A binder for this site on the Aspergillus ubiquitin 3 binding protein But2 C-terminal domain-containing protein must reconcile two kinds of chemistry. Aromatic side chains, which favor a nonpolar cover, lie among carboxylates, amides and backbone groups that need new hydrogen-bond partners once water is displaced. Much of this surface consists of loops.

Target sequence: MFKSLGILVSLLLSTTIAAPSLTSSARRSCSTAFPWTIDTLSAATPDTPSIGHEFTLARSGNPLNNTVISAITFFIPDNAYGCNLNIQIPILAANQIASGASSALFWSTAPWDNYNNLPTWNNPPAITTNVGSFNFPTVAVTSPYTTTISSSSCANTLSYLVELSSWQGAAGSVDFNAQNGLGFTVIYNC

The starting design is a 94-residue minibinder: MTYEEFEKEAAVPPGSDEVLDFLESKGIDILSAAVPNGEYAGKDVKAAVIVSTDMSKADLKKLLKEKFGENVDVNFWFKSKETGKNRYNVFVKE

Computed backbone of the complex, before any changes:
């Protein structure tokens, strides 16, 4: 019935299916950028800059006095492509890095002067657009994970402003220092 | 922390003196040579330097590559309204 089909099946098996091994190139390593700095902006000290590596968010039912937001700077080399802002979460105890209402909004920003004019609550980074969200874990985490927050084209400087979402209505906080397996990265050239 | 406290905690790469001397010899202002945590922190970085200069990115990159070879990144940050100069992060790798 299908003498020519038997030949075609043989040709397909020998030519096309045997060649897909080239698709295994998906395991090539991406490049990773870590935060250069993290600046914190506090409504309680609205003209006081703070630069460092600690990521801090806070919000309460009275946000004028208790709000803290964080600004993150990354430097990316020339000719990079496919920038993905990620967060890495390790094994954690309950409430280890976040408590209460811990849903956060991420905004892209213009870069700022990290030398002469550090950002403050009263002089914050200029927001460009909302780029994503993340719910910081308040319960125990039993297995490490990574979540993509945003995808964008690359630039030499990528910067973000992060705040707890006001729609939650409840107090919340996030506080941690970056370390291996905990914190923000930009993954590129994947 | 304050910027002064932050700068005191940052590390200066041990091989950076050659890069700093070269930049100074070209009249390029060095604002900071300390490496905070990040992609270049804890790697084989000869130097990571914040500079201020009237030079374009292309000219600065060419100058540095001529001296230090192809393992140079010049990242534009912004143009200062106060000085009218460009600010770059300069990375020289091993």
């Amino acid at each position: 019935m299908f003498k020519s089909l038997g030949i075609l099946v043989s040709l397909l098996l020998s030519t096309t299916i045997a060649a897909p091994s080239l698709t295994s190139s998906a395991r090539r390593s991406c490049s990773t950028a870590f935060p250069w700095t993290i600046d914190t902006l506090s409504a309680a000290t609205p003209d006081t800059p703070s630069i460092g590596h600690e990521f801090t968010l806070a919000r309460s039912g009275n946000p004028l006095n208790n709000t803290v937001i964080s600004a993150i700077t990354f430097f990316i080399p020339d000719n990079a492509y496919g920038c993905n802002l990620n967060i890495q979460i390790p094994i954690l105890a309950a409430n280890q890095i976040a408590s209460g209402a811990s849903s956060a909004l991420f905004w892209s920003t213009a870069p700022w002067d990290n030398y002469n004019n550090l950002p403050t609550w009263n002089n914050p980074p200029a927001i460009t657009t909302n780029v994503g969200s993340f719910n910081f874990p308040t319960v125990a985490v039993t297995s490490p994970y990574t979540t993509t927050i945003s995808s964008s084209s690359c630039a030499n400087t990528l910067s973000y402003l992060v705040e707890l979402s006001s729609w939650q209505g409840a107090a919340g906080s996030v506080d941690f220092n970056a370390q291996n397996g905990l914190g923000f990265t930009v993954i590129y050239n994947c | 922390m304050t910027y002064e406290e932050f700068e005191k905690e940052a590390a200066v790469p041990p091989g950076s003196d050659e890069v700093l001397d070269f930049l100074e010899s070209k009249g390029i202002d060095i604002l900071s040579a300390a490496v905070p945590n990040g992609e270049y922190a804890g790697k084989d970085v000869k130097a990571a330097v914040i500079v201020s200069t009237d030079m374009s990115k292309a000219d600065l990159k060419k100058l540095l590559k001529e001296k230090f070879g192809e393992n140079v990144d010049v990242n534009f940050w912004f143009k200062s309204k106060e000085t009218g100069k460009n600010r770059y992060n300069v990375f020289v790798k091993e």

All structures here are computed, and each verdict on binding is a prediction drawn from them rather than a measurement. Every round mutates the incumbent, the best design so far, and is judged against it.

## Round 1: position 75

N75Y is predicted to leave binding about unchanged, and the starting design remains the incumbent. In the binder's third strand, Asn75 hydrogen-bonds to the backbone of target Ile76 and rests against target Asn156. Tyrosine gives up the bond but spreads across target Phe75, Ile76, Pro77 and Asn156. The added nonpolar contact may roughly offset the lost polar one.

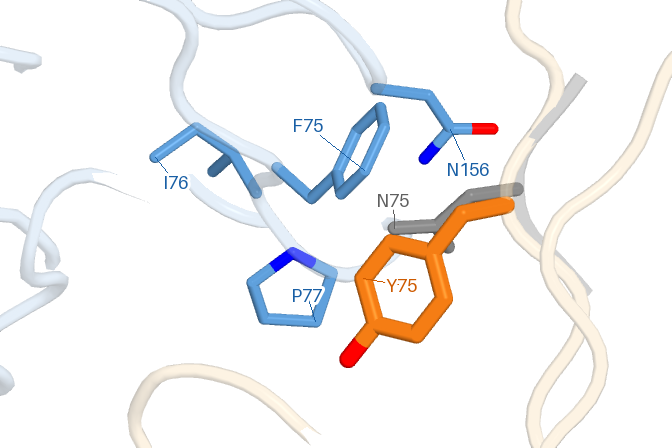
N75Y beside target Phe75, Ile76, Pro77 and Asn156, with the old side chain gray, the new one orange and target residues blue. Each close-up shows one of several predicted models, with close polar atoms joined by dashes; the text counts only contacts that most of the models share.

## Round 2: positions 1, 37 and 73

M1F/N37D/D73N is predicted to bind more weakly and is discarded. In the incumbent binder, the Met1 backbone hydrogen-bonds to target Ser50 and Ile51, loop residue Asn37 lies against target His53, and Asp73 in the third strand grazes target Pro77. The variant has no reliable docked position, so its contacts are unknown and no single mutation can be blamed.

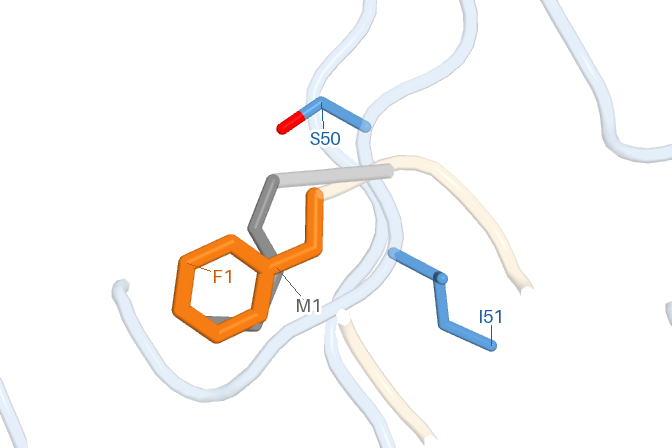
M1F with target Ser50 and Ile51.

## Round 3: positions 3, 61 and 75

Y3K/K61Y/N75S brings a large predicted loss and is set aside. Tyr3, in the binder's first helix, normally meets target Ile51, Tyr115 and Leu118, while Lys61 in its third helix forms a salt bridge with target Asp78. The mutations bring charge to a nonpolar patch, remove the salt bridge's positive partner and shorten binder Asn75. Any of these could matter, but the variant cannot be placed with confidence.

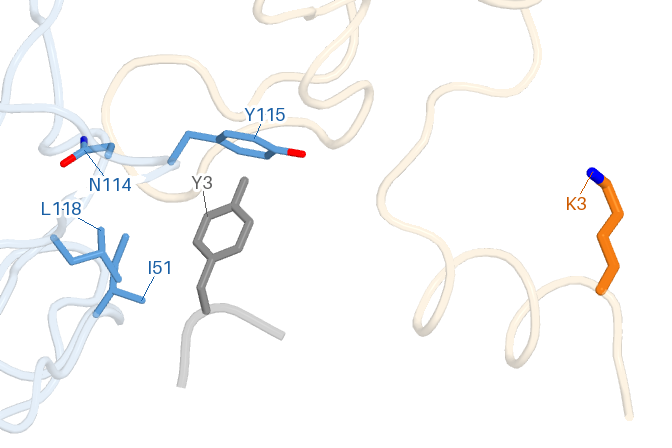
Y3K near target Ile51, Tyr115 and Leu118, with the variant laid onto the earlier design's pose.

## Round 4: position 73

D73K is predicted to impair binding severely, so the incumbent stands. Binder Asp73 only brushes target Pro77, yet reversing its charge leaves no credible pose. So slight a contact does not explain the result. The carboxylate may instead support the binder's own structure, an inference compatible with the loss in round 2, which also removes it.

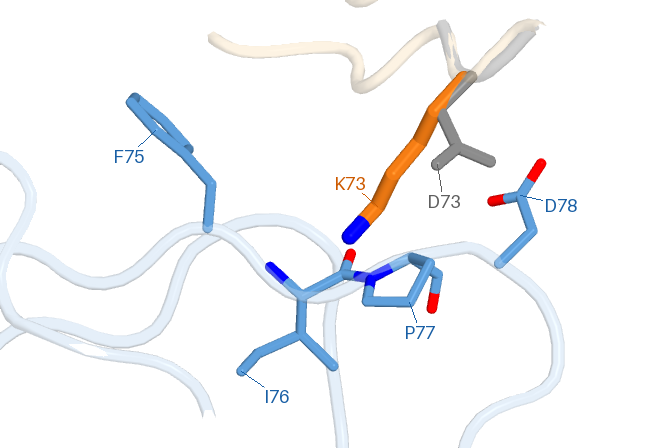
D73K near target Phe75, Ile76, Pro77 and Asp78, with the variant superimposed on the earlier design's pose.

## Round 5: position 76

F76Y is predicted to be tolerated, with no clear gain, and is not retained. This residue of the binder's third strand hydrogen-bonds to target Asn156 and Thr157 through its backbone, which tyrosine does equally well. The pose shifts and binder Trp77 reaches target Pro111, but the added hydroxyl finds no target partner.

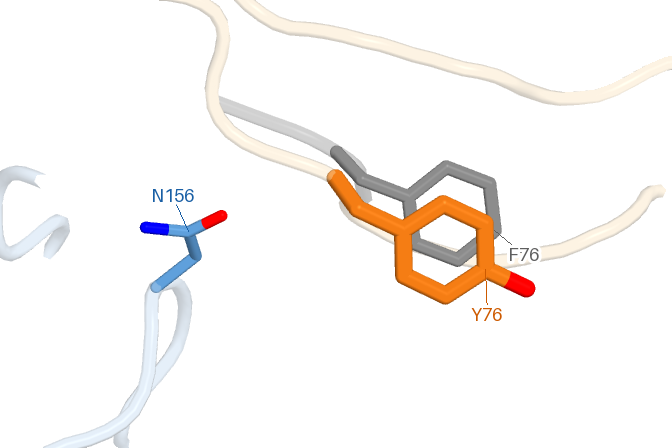
F76Y with target Asn156.

## Round 6: positions 73, 78 and 91

D73A/F78W/F91M is predicted to bind worse and is dropped. Besides again removing the Asp73 carboxylate, it enlarges binder Phe78, which sits against target Asp113, and replaces the ring of binder Phe91, in the fourth strand, which meets target Trp36. Flexible methionine may cover an indole less well, but the uncertain pose leaves the three effects unresolved.

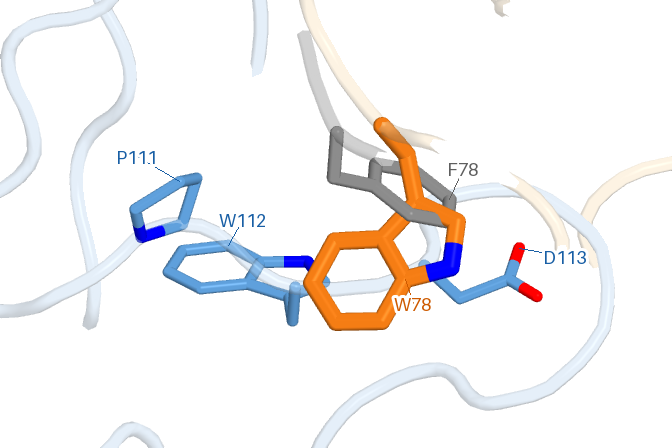
F78W with target Pro111, Trp112 and Asp113.

## Round 7: position 31

L31I is predicted to bind more tightly and becomes the incumbent. Both isomers contact target Tyr115 from the binder's first strand, so the differences appear elsewhere. Binder Ser32 now joins in at Tyr115, and binder loop residues Glu39 and Tyr40 reach target Phe34 and Trp36, respectively. Meanwhile binder Tyr3 loses target Ile51, and binder Phe6 loses target His53. Isoleucine branches at its β-carbon and favors strands, so it may steady this segment and help seat the loop that follows.

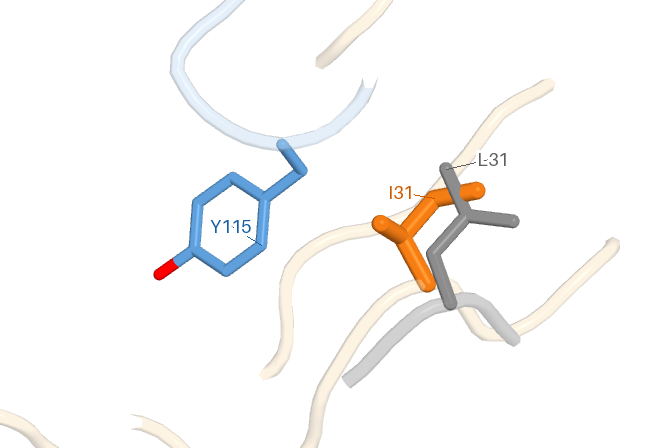
L31I with target Tyr115.

## Round 8: position 39

With E39W, predicted binding is essentially level, and the mutation is not kept. Binder Glu39 lies against target Phe34, whereas tryptophan turns to target Trp36. Binder Tyr40 loses its own contact with Trp36, and contacts with target Leu118 and Thr157 also lapse. The large ring appears to substitute for existing packing instead of adding to it.

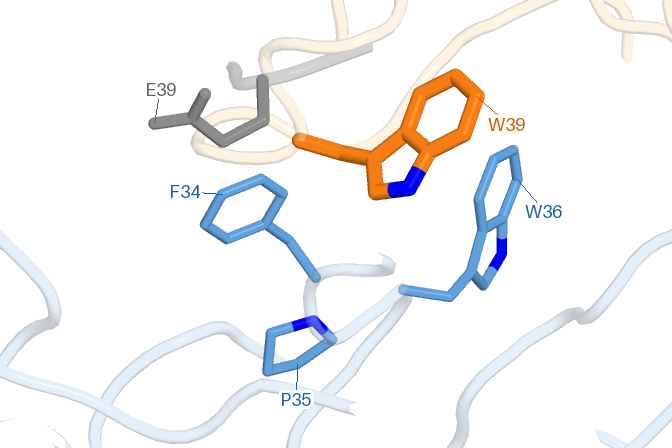
E39W with target Phe34, Pro35 and Trp36.

## Round 9: positions 43, 65 and 76

K43E/K65R/F76Y yields a predicted gain, and all three mutations pass into the new incumbent. Binder positions 43, in a loop, and 65, in the third helix, make no lasting target contact before or after. Tyr76 keeps the backbone bonds to target Asn156 and Thr157 and the packing against Asn156. The new feature is a hydrogen bond from binder Tyr40 to the backbone of target Phe75, suggesting an indirect adjustment of the loop. F76Y alone was neutral in an earlier background, and the credit cannot be assigned to any one mutation.

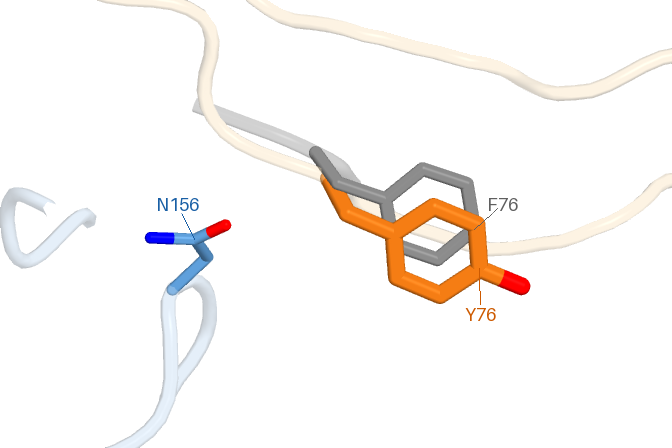
F76Y with target Asn156.

## Round 10: position 24

E24K is predicted to improve binding and is carried forward. Neither glutamate nor lysine at this position in the binder's second helix touches the target consistently, so contacts offer no explanation. The charge reversal might act through long-range electrostatics or through the binder's fold.

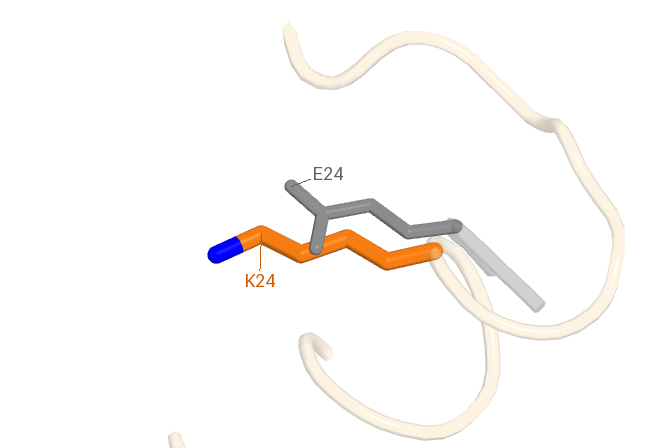
E24K, with no target residue close enough to be drawn.

## Round 11: position 29

D29E is predicted to be highly damaging and is rejected. This position in the binder's first strand has no persistent target contact with either residue, and the interface again supplies no reason. Since the charge is conserved, the extra methylene may disturb a local interaction within the binder that depends on aspartate's shorter reach.

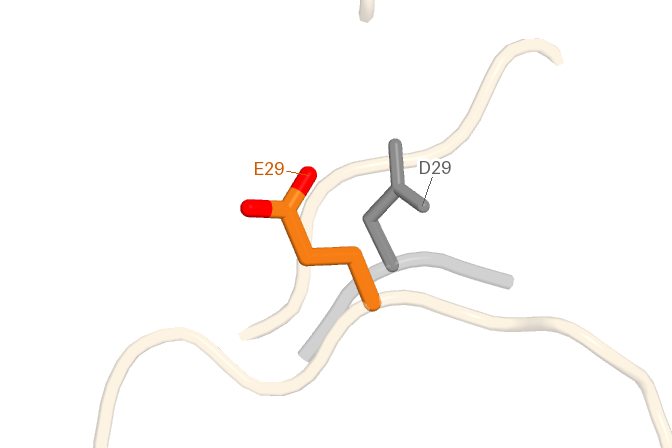
D29E, which has no target residue near enough to show.

## Round 12: positions 32, 40 and 75

S32A/Y40E/N75Q is predicted to bind far more weakly, leaving the incumbent in place. There, binder Ser32 contacts target Tyr115 and binder Asn75 contacts target Asn156. Binder Tyr40 covers target Phe34 and Trp36 while hydrogen-bonding to the backbones of target Phe34 and Phe75. Glutamate cannot reproduce this pairing of an aromatic face with a hydroxyl donor, making Y40E a plausible cause, although it is not isolated and the variant has no dependable pose.

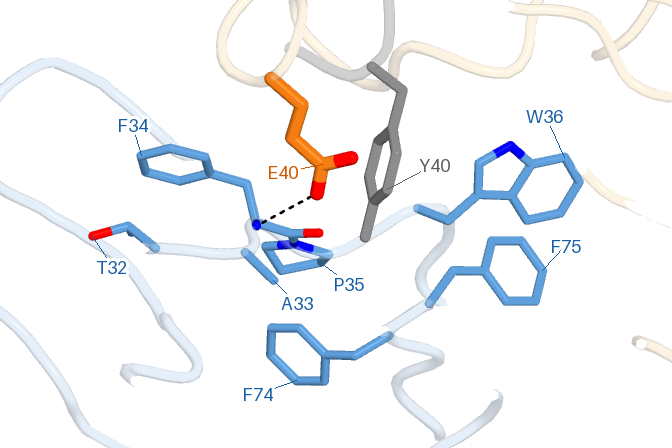
Y40E with target residues including Phe34, Trp36 and Phe75.

## Round 13: positions 35, 77 and 78

For V35L/W77G/F78W the predicted loss is large, and none of the mutations is kept. In the incumbent, binder loop residue Val35 touches target Trp36, and binder Phe78 meets target Trp112 and Asp113. Binder Trp77 nestles among target Phe75, Pro111, Asn114, Tyr115 and Thr157 and hydrogen-bonds to the Trp112 backbone. Glycine would vacate that space and probably loosen the third strand. The variant cannot be docked convincingly, and the two enlarged side chains may also contribute.

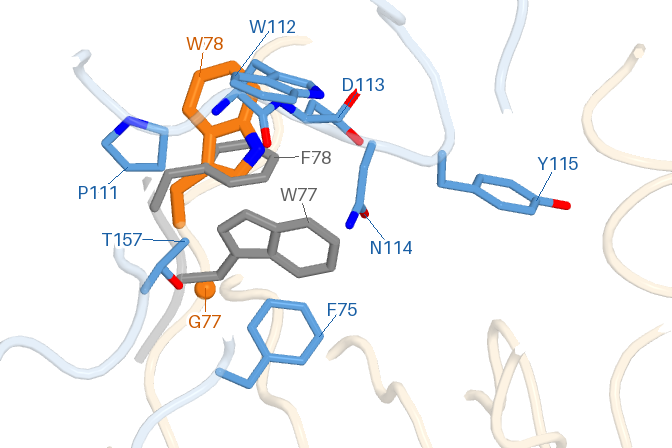
W77G/F78W with target residues including Phe75, Pro111, Trp112, Asp113 and Tyr115.

## Round 14: position 31

I31L is predicted to bind much worse, so isoleucine stays. The restored leucine still contacts target Tyr115, and binder Tyr40 gains packing against target Phe75. However, binder Val35 loses target Trp36, while binder Pro36 loses both target Thr37 and its backbone hydrogen bond to target His53. Together with round 7, this suggests that position 31 helps position the following loop.

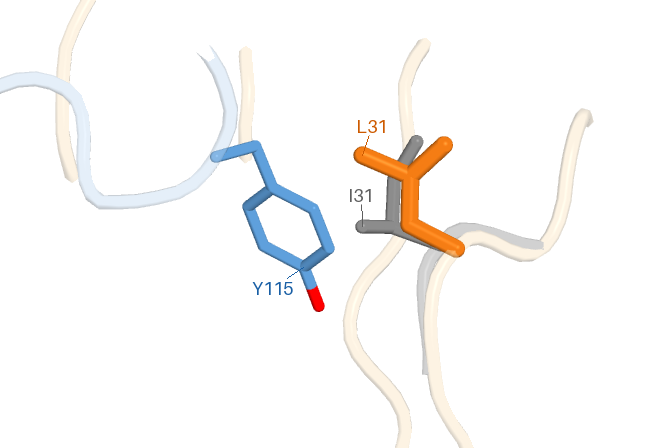
I31L with target Tyr115, the old binder laid onto the new pose.

## Round 15: position 3

Y3F is predicted to impair binding sharply and is not adopted. Binder Tyr3 lies against target Ile51 and Tyr115, whereas phenylalanine keeps Tyr115 but exchanges Ile51 for Leu118. Binder Arg87 also loses its hydrogen bond to target Asn116. The hydroxyl may help orient the ring, although no hydrogen bond from it to the target is evident and these changes only partly explain so large a loss.

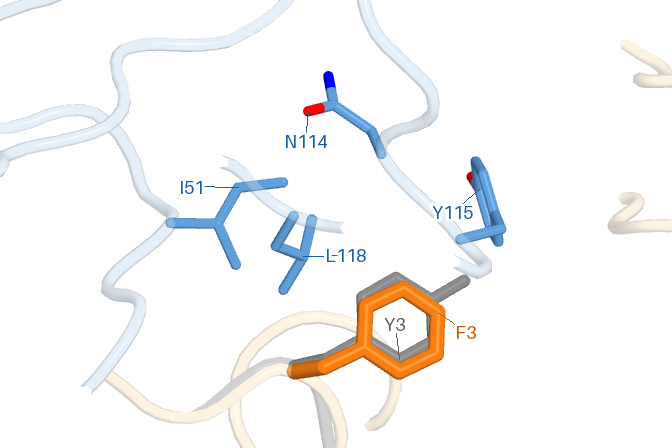
Y3F with target Ile51, Asn114, Tyr115 and Leu118.

## What the target asks of a binder

The best design overall is the incumbent from round 10, which carries E24K/L31I/K43E/K65R/F76Y. It has a confidently modeled interface and is predicted to bind far more tightly than the starting design.

Final sequence: MTYEEFEKEAAVPPGSDEVLDFLKSKGIDIISAAVPNGEYAGEDVKAAVIVSTDMSKADLKKLLREKFGENVDVNYWFKSKETGKNRYNVFVKE

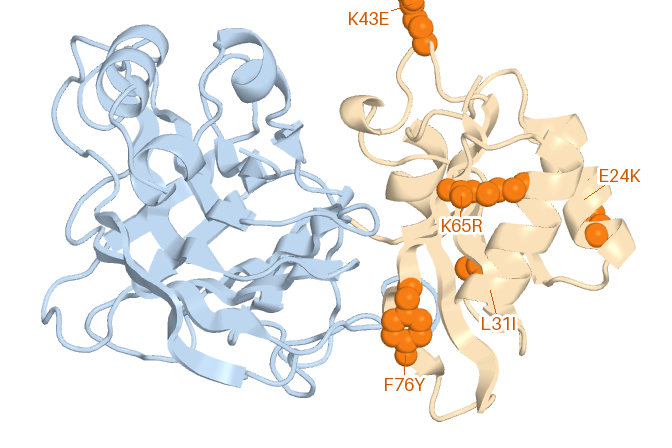
The whole final complex, with the target pale blue, the binder pale orange and side chains that differ from the start as orange spheres.

The predictions favor aromatic side chains that also offer a polar group: binder Trp77 between target Phe75 and the Pro111–Tyr115 loop, binder Tyr40 over target Phe34 and Trp36, and binder Tyr3 against target Ile51 and Tyr115. Of these, only Tyr3 is tested alone. They also favor isoleucine over leucine at binder position 31, beside target Tyr115, apparently because it helps the following loop settle around target Trp36.

Further modeled packing comes from binder Phe6 near target Ile51 and His53, binder Phe78 at target Trp112 and Asp113, and binder Phe91 at target Trp36. Basic side chains answer the target's acids, with binder Lys57 and Lys61 at Asp78 and binder Arg87 at Asp113. Binder positions 1, 36 and 76 add backbone hydrogen bonds.

Extra aromatic bulk at binder positions 39 and 75 brings no predicted benefit. The predictions argue against removing the Tyr3 hydroxyl and, less specifically, against stripping the rings from positions 40 and 77. They also favor keeping the binder's Asp29 and Asp73 and placing lysine at position 24, even though these residues make little or no contact with the target.